Researcher: An arginine on a target loop stands out at this site, since the binder meets both its charged tip and its backbone. The target is UPF0125 protein Ark11_1418 from Ichthyocystis, possibly just one domain of it: MSTENFNVKVVYALREEAVIISLSVPVGSRIEDAIKMSGMLDRFPKIDLNQQKVGIYGRLHDLSAAVSDGDRVEIYRPILVDPKEIRRLRANKLLLSSGSKST

The starting design is a 66-residue minibinder: HKSLRELILEFFRTDSSEVGLQIKDLAGSVEALQEYAEQNPDIAADVGEAIQFVEQVEKIEAEAQQ

A model of the two together, with the target as the first chain:
């Protein structure tokens, strides 16, 4: 009997811990399915897939995207960017870029 | 001095917007970071977090610098 499954990994990497779970999922499975089947949400119940982005090898994807064999599904921490902070840092970066430092 | 890998790992540890901007300037684009993640699977999750930051900055800068 042939199986129509893909082998995938689900990764959640925190500052102090990286968790990688390998699993087999049916062909046609979505990223959300792979994450749920991995048990990652049980291990980290604070993960909220409505608030956190996911991806494959750094490439952002919707939860509804299909997985392929060998995919590494990644759950990313929420990132909030404050435009006022970016503007402030751009002023500092401009000063850094115009500095005389070269090595 | 810091390589793109070192900056990405530092961004992952600290969530520093200053480091995130350095990543954007060194890598140049979200697409470049995506390619980097594909070539460096051991840190792809770290790169993905940096991509989220850079993507938001690209939107902010596009609005501010038209």
């Amino acid at each position: 009997m042939s199986t129509e499954n893909f082998n995938v990994k689900v990764v959640y990497a925190l500052r102090e811990e990286a968790v990688i779970i390998s699993l087999s999922v049916p062909v046609g499975s979505r990223i959300e399915d792979a994450i749920k089947m991995s048990g990652m949400l049980d291990r980290f119940p604070k993960i909220d897939l409505n608030q956190q982005k996911v991806g494959i090898y750094g490439r952002l994807h919707d939860l509804s995207a299909a997985v392929s064999d060998g995919d590494r599904v990644e759950i990313y921490r929420p990132i909030l960017v404050d435009p006022k902070e970016i503007r402030r840092l751009r002023a500092n970066k401009l000063l850094l870029s115009s500095g005389s430092k070269s090595t | 001095h810091k390589s793109l890998r070192e900056l990405i790992l530092e961004f992952f540890r600290t969530d520093s917007s200053e480091v995130g901007l350095q990543i954007k300037d060194l890598a140049g684009s979200v697409e470049a970071l995506q390619e980097y993640a594909e070539q460096n699977p051991d840190i792809a999750a770290d790169v993905g977090e940096a991509i989220q930051f850079v993507e938001q900055v690209e939107k902010i800068e596009a609005e501010a610098q038209q």

Modeller: That arginine is target R77. All structures and binding effects here are computed, and none has been tested experimentally. Each candidate edits the binder and is compared with the reference, the best design so far.

Researcher: Take Q34A with F53Q. Binder Q34 rests against target R59, and F53, on helix 4, against target I79, V81 and I86. Is the prediction better, worse or a tie?

Modeller: Far worse, and the variant has no reliable pose. A polar glutamine probably suits that hydrophobic patch poorly, though the shortening at 34 could contribute too.

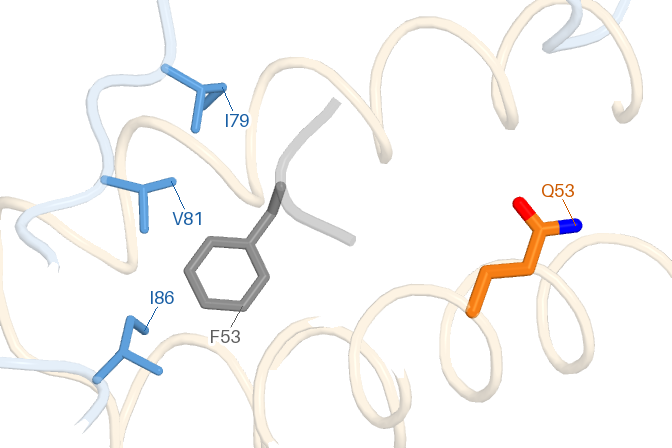
F53Q, laid onto the earlier design's pose, near target I79, V81 and I86, with the old side chain gray, the new one orange and target residues blue. Only one of the repeated predictions is pictured each time, with dashes for its possible hydrogen bonds; the discussion ignores those that don't recur across predictions.

Researcher: Now R13K with Q52Y. Binder R13's backbone hydrogen-bonds to target R15. Q52 touches target K53, L60 and I79 and hydrogen-bonds to R77's backbone. Tighter or looser?

Modeller: Predicted looser, again with an uncertain placement. Tyrosine may be unable to replace glutamine's backbone bond, but the edits can't be separated.

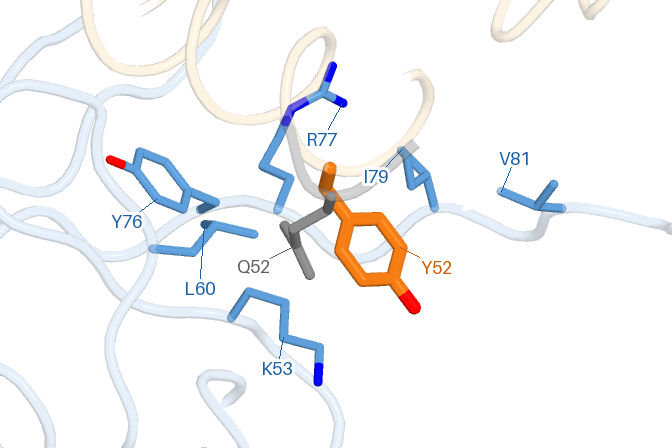
Q52Y with target K53, L60, Y76, R77, I79 and V81.

Researcher: Evaluate R13Q alone, at that helix 1 contact with target R15.

Modeller: An equivalent binder, as modelled. Q13 only grazes R15, so the original contact seems dispensable here. The starting design remains the reference.

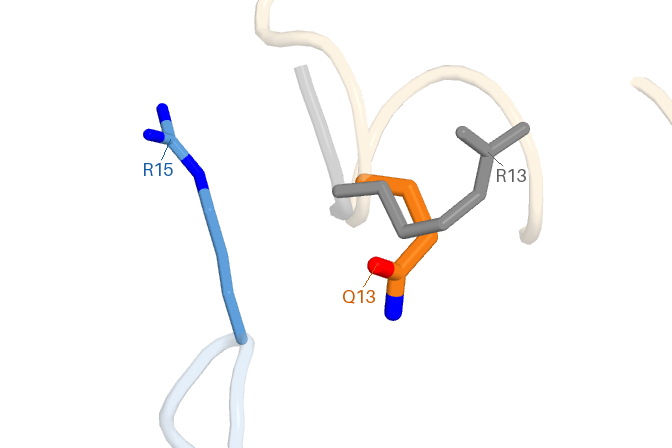
R13Q beside target R15.

Researcher: Is binding preserved with Q34W, where helix 3 leans on target R59?

Modeller: Essentially preserved, in the prediction. Tryptophan also lies against R59, and binder E49 gains a hydrogen bond to target R77's backbone. The extra bulk appears tolerated without paying off.

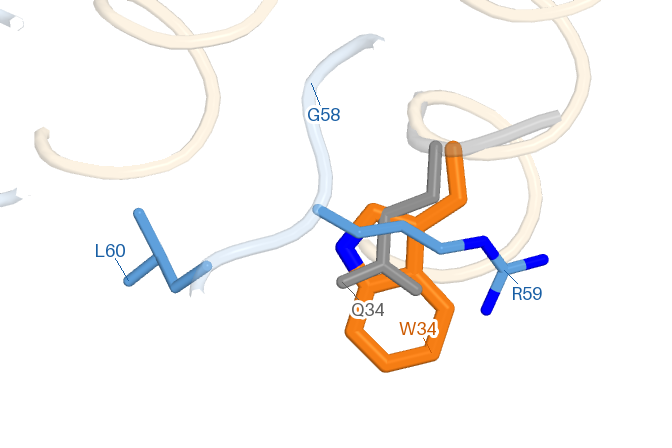
Q34W with target G58, R59 and L60.

Researcher: How would you tag E18A? Binder E18, on helix 2, hardly reaches target L89.

Modeller: A predicted tie. Alanine packs against L89, but so small a contact probably adds little.

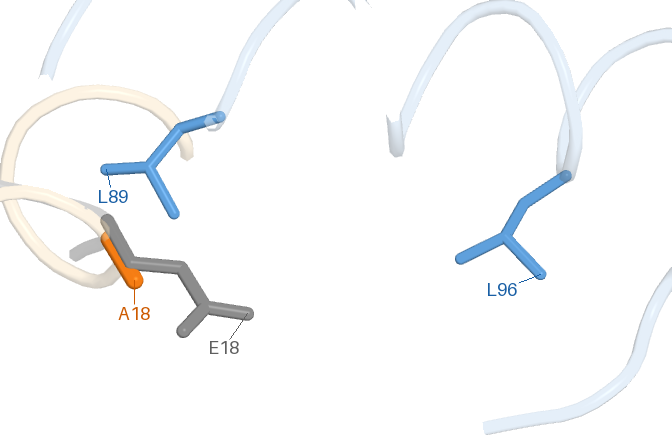
E18A with target L89 and L96.

Researcher: Consider E38D with E49H. Binder E38 skims target Y57 and R59, while E49 lies against target R77 and I79 and forms a salt bridge with R77. Does the pair tighten or loosen binding?

Modeller: It is predicted to tighten it, and this becomes the reference. D38 forms a salt bridge with R59, while H49 keeps the packing without the charge pair. Binder Q56 loses its hydrogen bonds to the backbone of target I79 and V81, and binder I60 leaves V81. The shorter acid may be better placed, but neither edit can claim the gain alone.

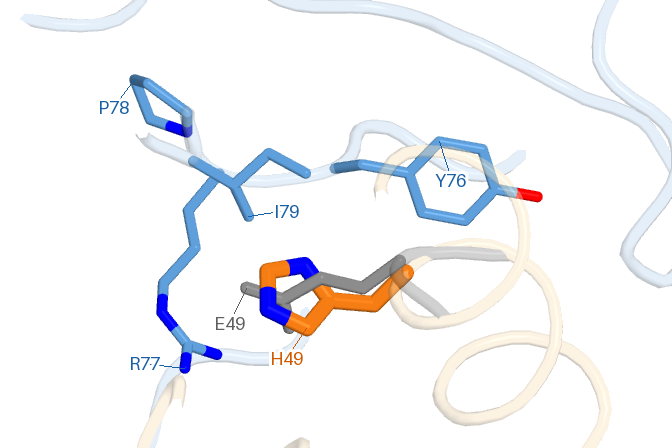
E49H with target Y76, R77, P78 and I79.

Researcher: What about H49D, replacing the ring that sits against target R77 and I79?

Modeller: A worse binder, by prediction. Aspartate forms a salt bridge with R77, and binder Q56 regains its bond to I79's backbone, but the packing at 49 goes. Covering that surface may matter more than pairing charges.

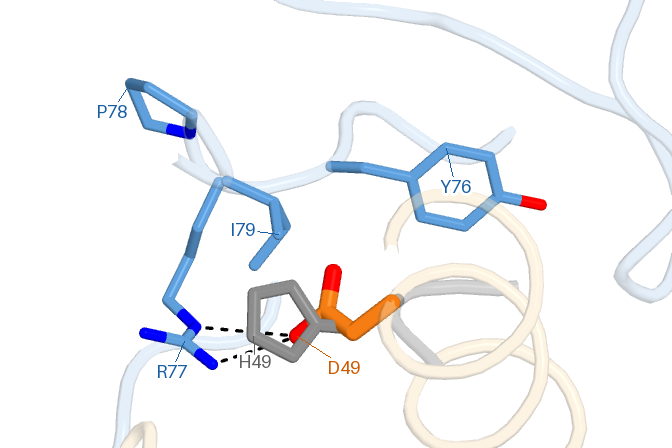
H49D with target Y76, R77, P78 and I79.

Researcher: Binder D25, on helix 2, has salt bridges with target R90 and K93. Does binding hold with D25W?

Modeller: It is expected to hold about level. Tryptophan lies along K93, and binder H49 slips off target I79. Exposed salt bridges often contribute little because water competes for the charges, which may explain the even trade.

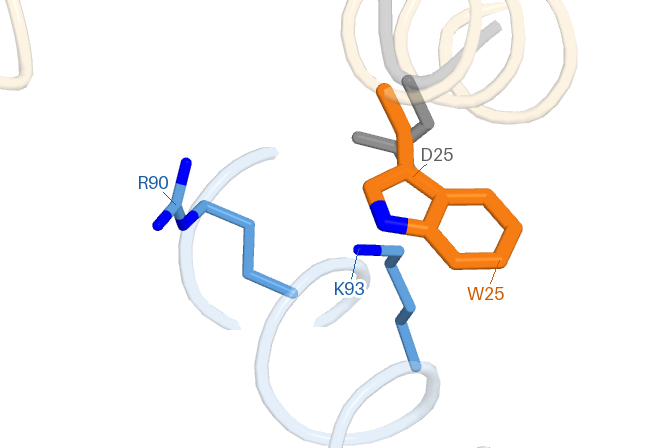
D25W with target R90 and K93.

Researcher: Next is A44H with E61D, both on helix 4. Binder A44 touches target Y57, and E61 pairs with target R90. Better, worse or a tie?

Modeller: Predicted worse. H44 touches Y57 and R72 and hydrogen-bonds to E74 on the target, and D61 keeps its salt bridge. However, binder D25 loses R90, and binder P41's backbone loses its bond to R72. The larger residue at 44 may displace its neighbours, though either edit could be responsible.

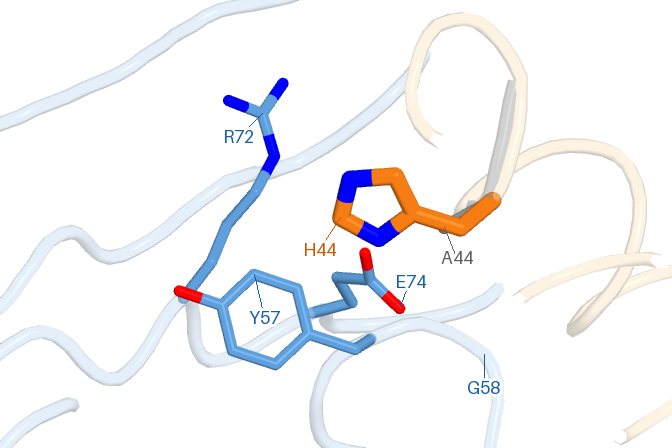
A44H with target Y57, G58, R72 and E74.

Researcher: Binder L21, on helix 2, meets target I86 and L89. Is L21I tighter or looser?

Modeller: Neither; computed affinity is about that of the reference. Isoleucine keeps both partners, although binder H49 loses target I79. Either hydrophobic shape seems to serve.

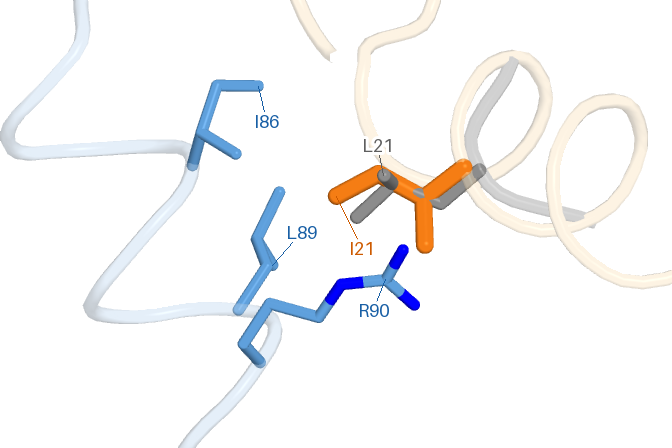
L21I with target I86, L89 and R90.

Researcher: Evaluate R13Q on the present reference, where binder R13's backbone still bonds to target R15.

Modeller: A better binder in the prediction, so it is carried forward with E38D and E49H. Q13 keeps that bond, adds one to R15's backbone and packs against it. Those contacts may explain the gain, but the same edit tied earlier, so its benefit seems to depend on the surrounding design.

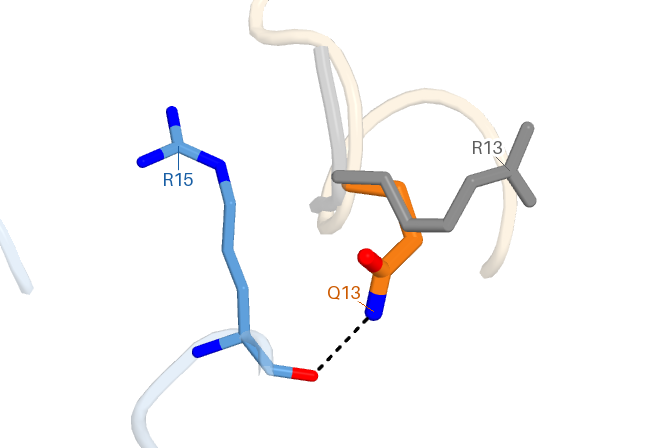
R13Q next to target R15.

Researcher: Binder D15, in a loop, forms salt bridges with target R15 and R77, and K24 sits near the like charge of target R90. Is binding preserved with D15E and K24H?

Modeller: No, it is predicted to fall. E15 keeps the salt bridges and H24 hydrogen-bonds to R90. Binder F11 also reaches target I79, and binder L21 reaches R90. These contacts look favorable and don't explain the decline.

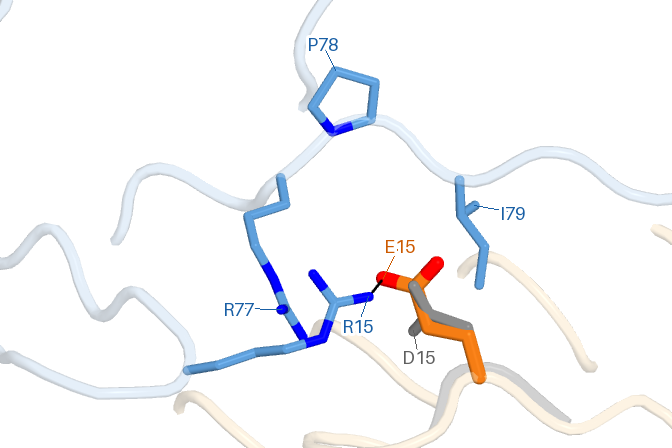
D15E with target R15, R77, P78 and I79.

Researcher: Tag D38W with Q52L. Binder D38 pairs with target R59. Q52 contacts target K53, L60, Y76 and I79 and bonds to R77's backbone.

Modeller: Worse, as modelled. W38 rests on target Y57 without the salt bridge. L52 keeps K53, L60 and Y76 but loses I79 and the hydrogen bond, while binder I51 shifts from L60 to target G58. Either lost polar interaction could account for the drop.

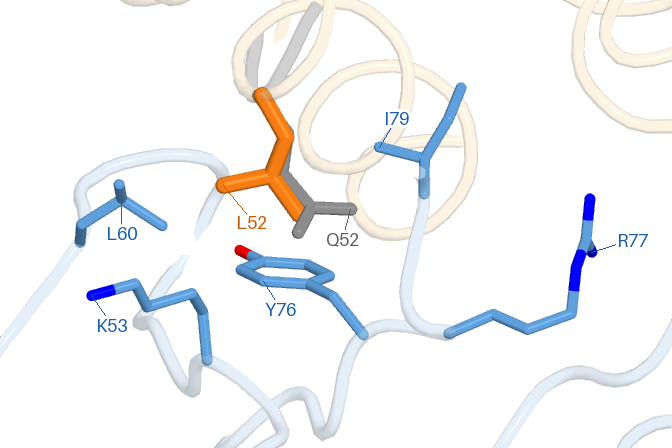
Q52L with target K53, L60, Y76, R77 and I79.

Researcher: What does A44H do alone, where the binder's alanine touches target Y57? Tighter or looser?

Modeller: Predicted looser. Histidine still touches Y57, but binder P41 again loses its bond to target R72, and binder A45 leaves target E74. Both candidates with histidine here suggest too little room for it.

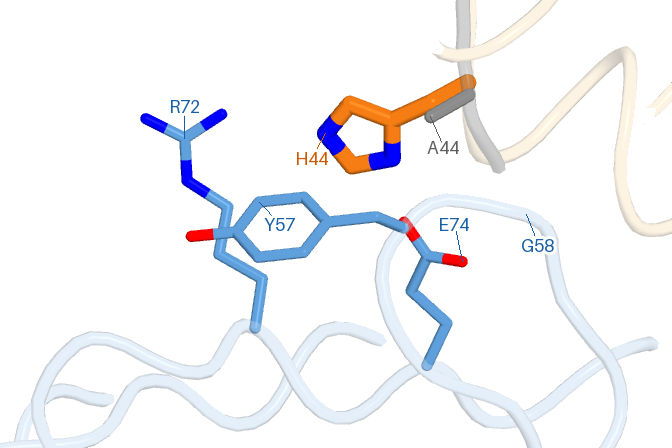
A44H alongside target Y57, G58, R72 and E74.

Researcher: Evaluate S17D. Binder S17, on helix 2, just brushes target E85, I86 and L89.

Modeller: Equivalent, by prediction. Aspartate sits near the like charge of E85. Binder F11 and Q56 gain contacts with target I79 as Q52 loses its own. The position is probably peripheral enough to tolerate some repulsion.

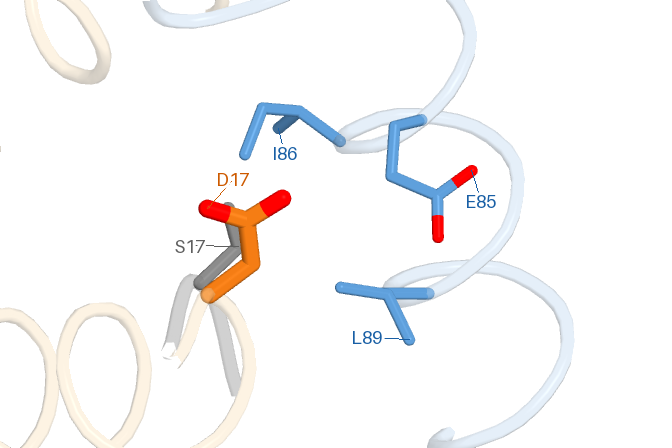
S17D with target E85, I86 and L89.

Researcher: Does binding survive D38Q, at the salt bridge with target R59?

Modeller: It is predicted to weaken. Glutamine scarcely reaches target Y57 or R59, and binder A45 loses target E74, despite some new packing elsewhere. With only this position changed, the result supports a role for the aspartate's salt bridge.

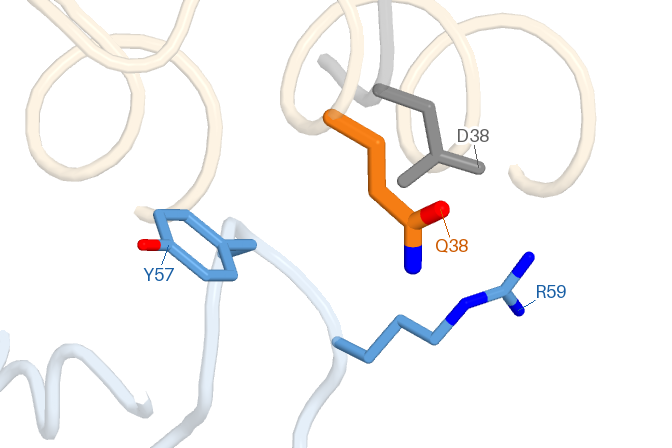
D38Q with target Y57 and R59.

Researcher: Binder I51, on helix 4, packs against target L60. Is I51T better, worse or a tie?

Modeller: Predicted better, and it joins the reference. Threonine still touches L60. Binder Q34 now hydrogen-bonds to L60's backbone, binder A37 meets target G58, and binder E55 pairs with target K53, although Q13's packing on R15 and Q52's on L60 are lost. The smaller side chain may let helices 3 and 4 settle more favorably against the target.

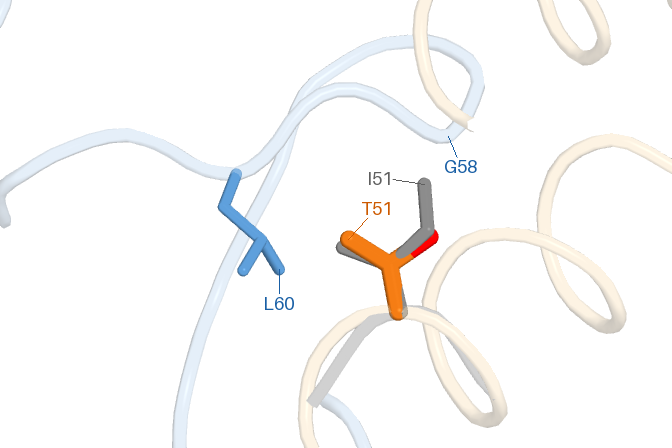
I51T with target G58 and L60.

Researcher: Take K24M with Q52L. Binder K24 is near positive target R90, and Q52 touches target K53 and I79 while bonding to R77's backbone. Tighter or looser?

Modeller: Much looser, in the prediction. M24 makes little contact with R90. L52 packs against target K53, L60, Y76 and I79 but cannot make the hydrogen bond. Binder Q34 trades its bond to L60's backbone for one to target R59, and binder E55 loses K53. The extra packing probably fails to replace glutamine's bond, though K24M may share the blame.

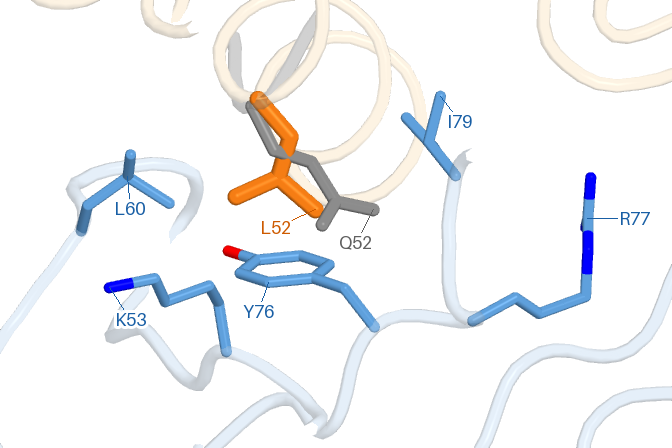
Q52L among target K53, L60, Y76, R77 and I79.

Researcher: Which design is best overall?

Modeller: The one carrying R13Q, E38D, E49H and I51T. It has a confidently modelled interface and is predicted to bind far better than the start: HKSLRELILEFFQTDSSEVGLQIKDLAGSVEALQEYADQNPDIAADVGHATQFVEQVEKIEAEAQQ

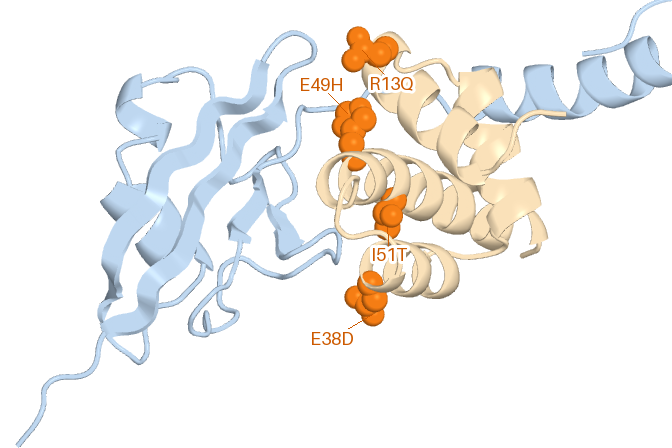
The final complex, with the target pale blue, the binder pale orange and side chains that differ from the start shown as orange spheres.

Researcher: What does this target want from a binder?

Modeller: The predictions favor polar groups placed to meet its loops. Binder Q52 and F12 bond with target R77, D15 pairs with it and R15, and H49 lies against it and adds a hydrogen bond. They also favor glutamine at binder 13, a short acid at 38 facing target R59, and small residues at 44 and 51, namely alanine and threonine. Binder F53, V57 and L21 cover the hydrophobic stretch formed by target I79, V81, I86 and L89. Binder positions 17, 18 and 25 tolerate the substitutions tried.

The models argue against histidine at 44, aspartate at 49 and losing the acid at 38. Replacing Q52 or making F53 polar also looks risky, although those changes appear only in pairs. An added salt bridge or extra packing doesn't by itself make for tighter predicted binding.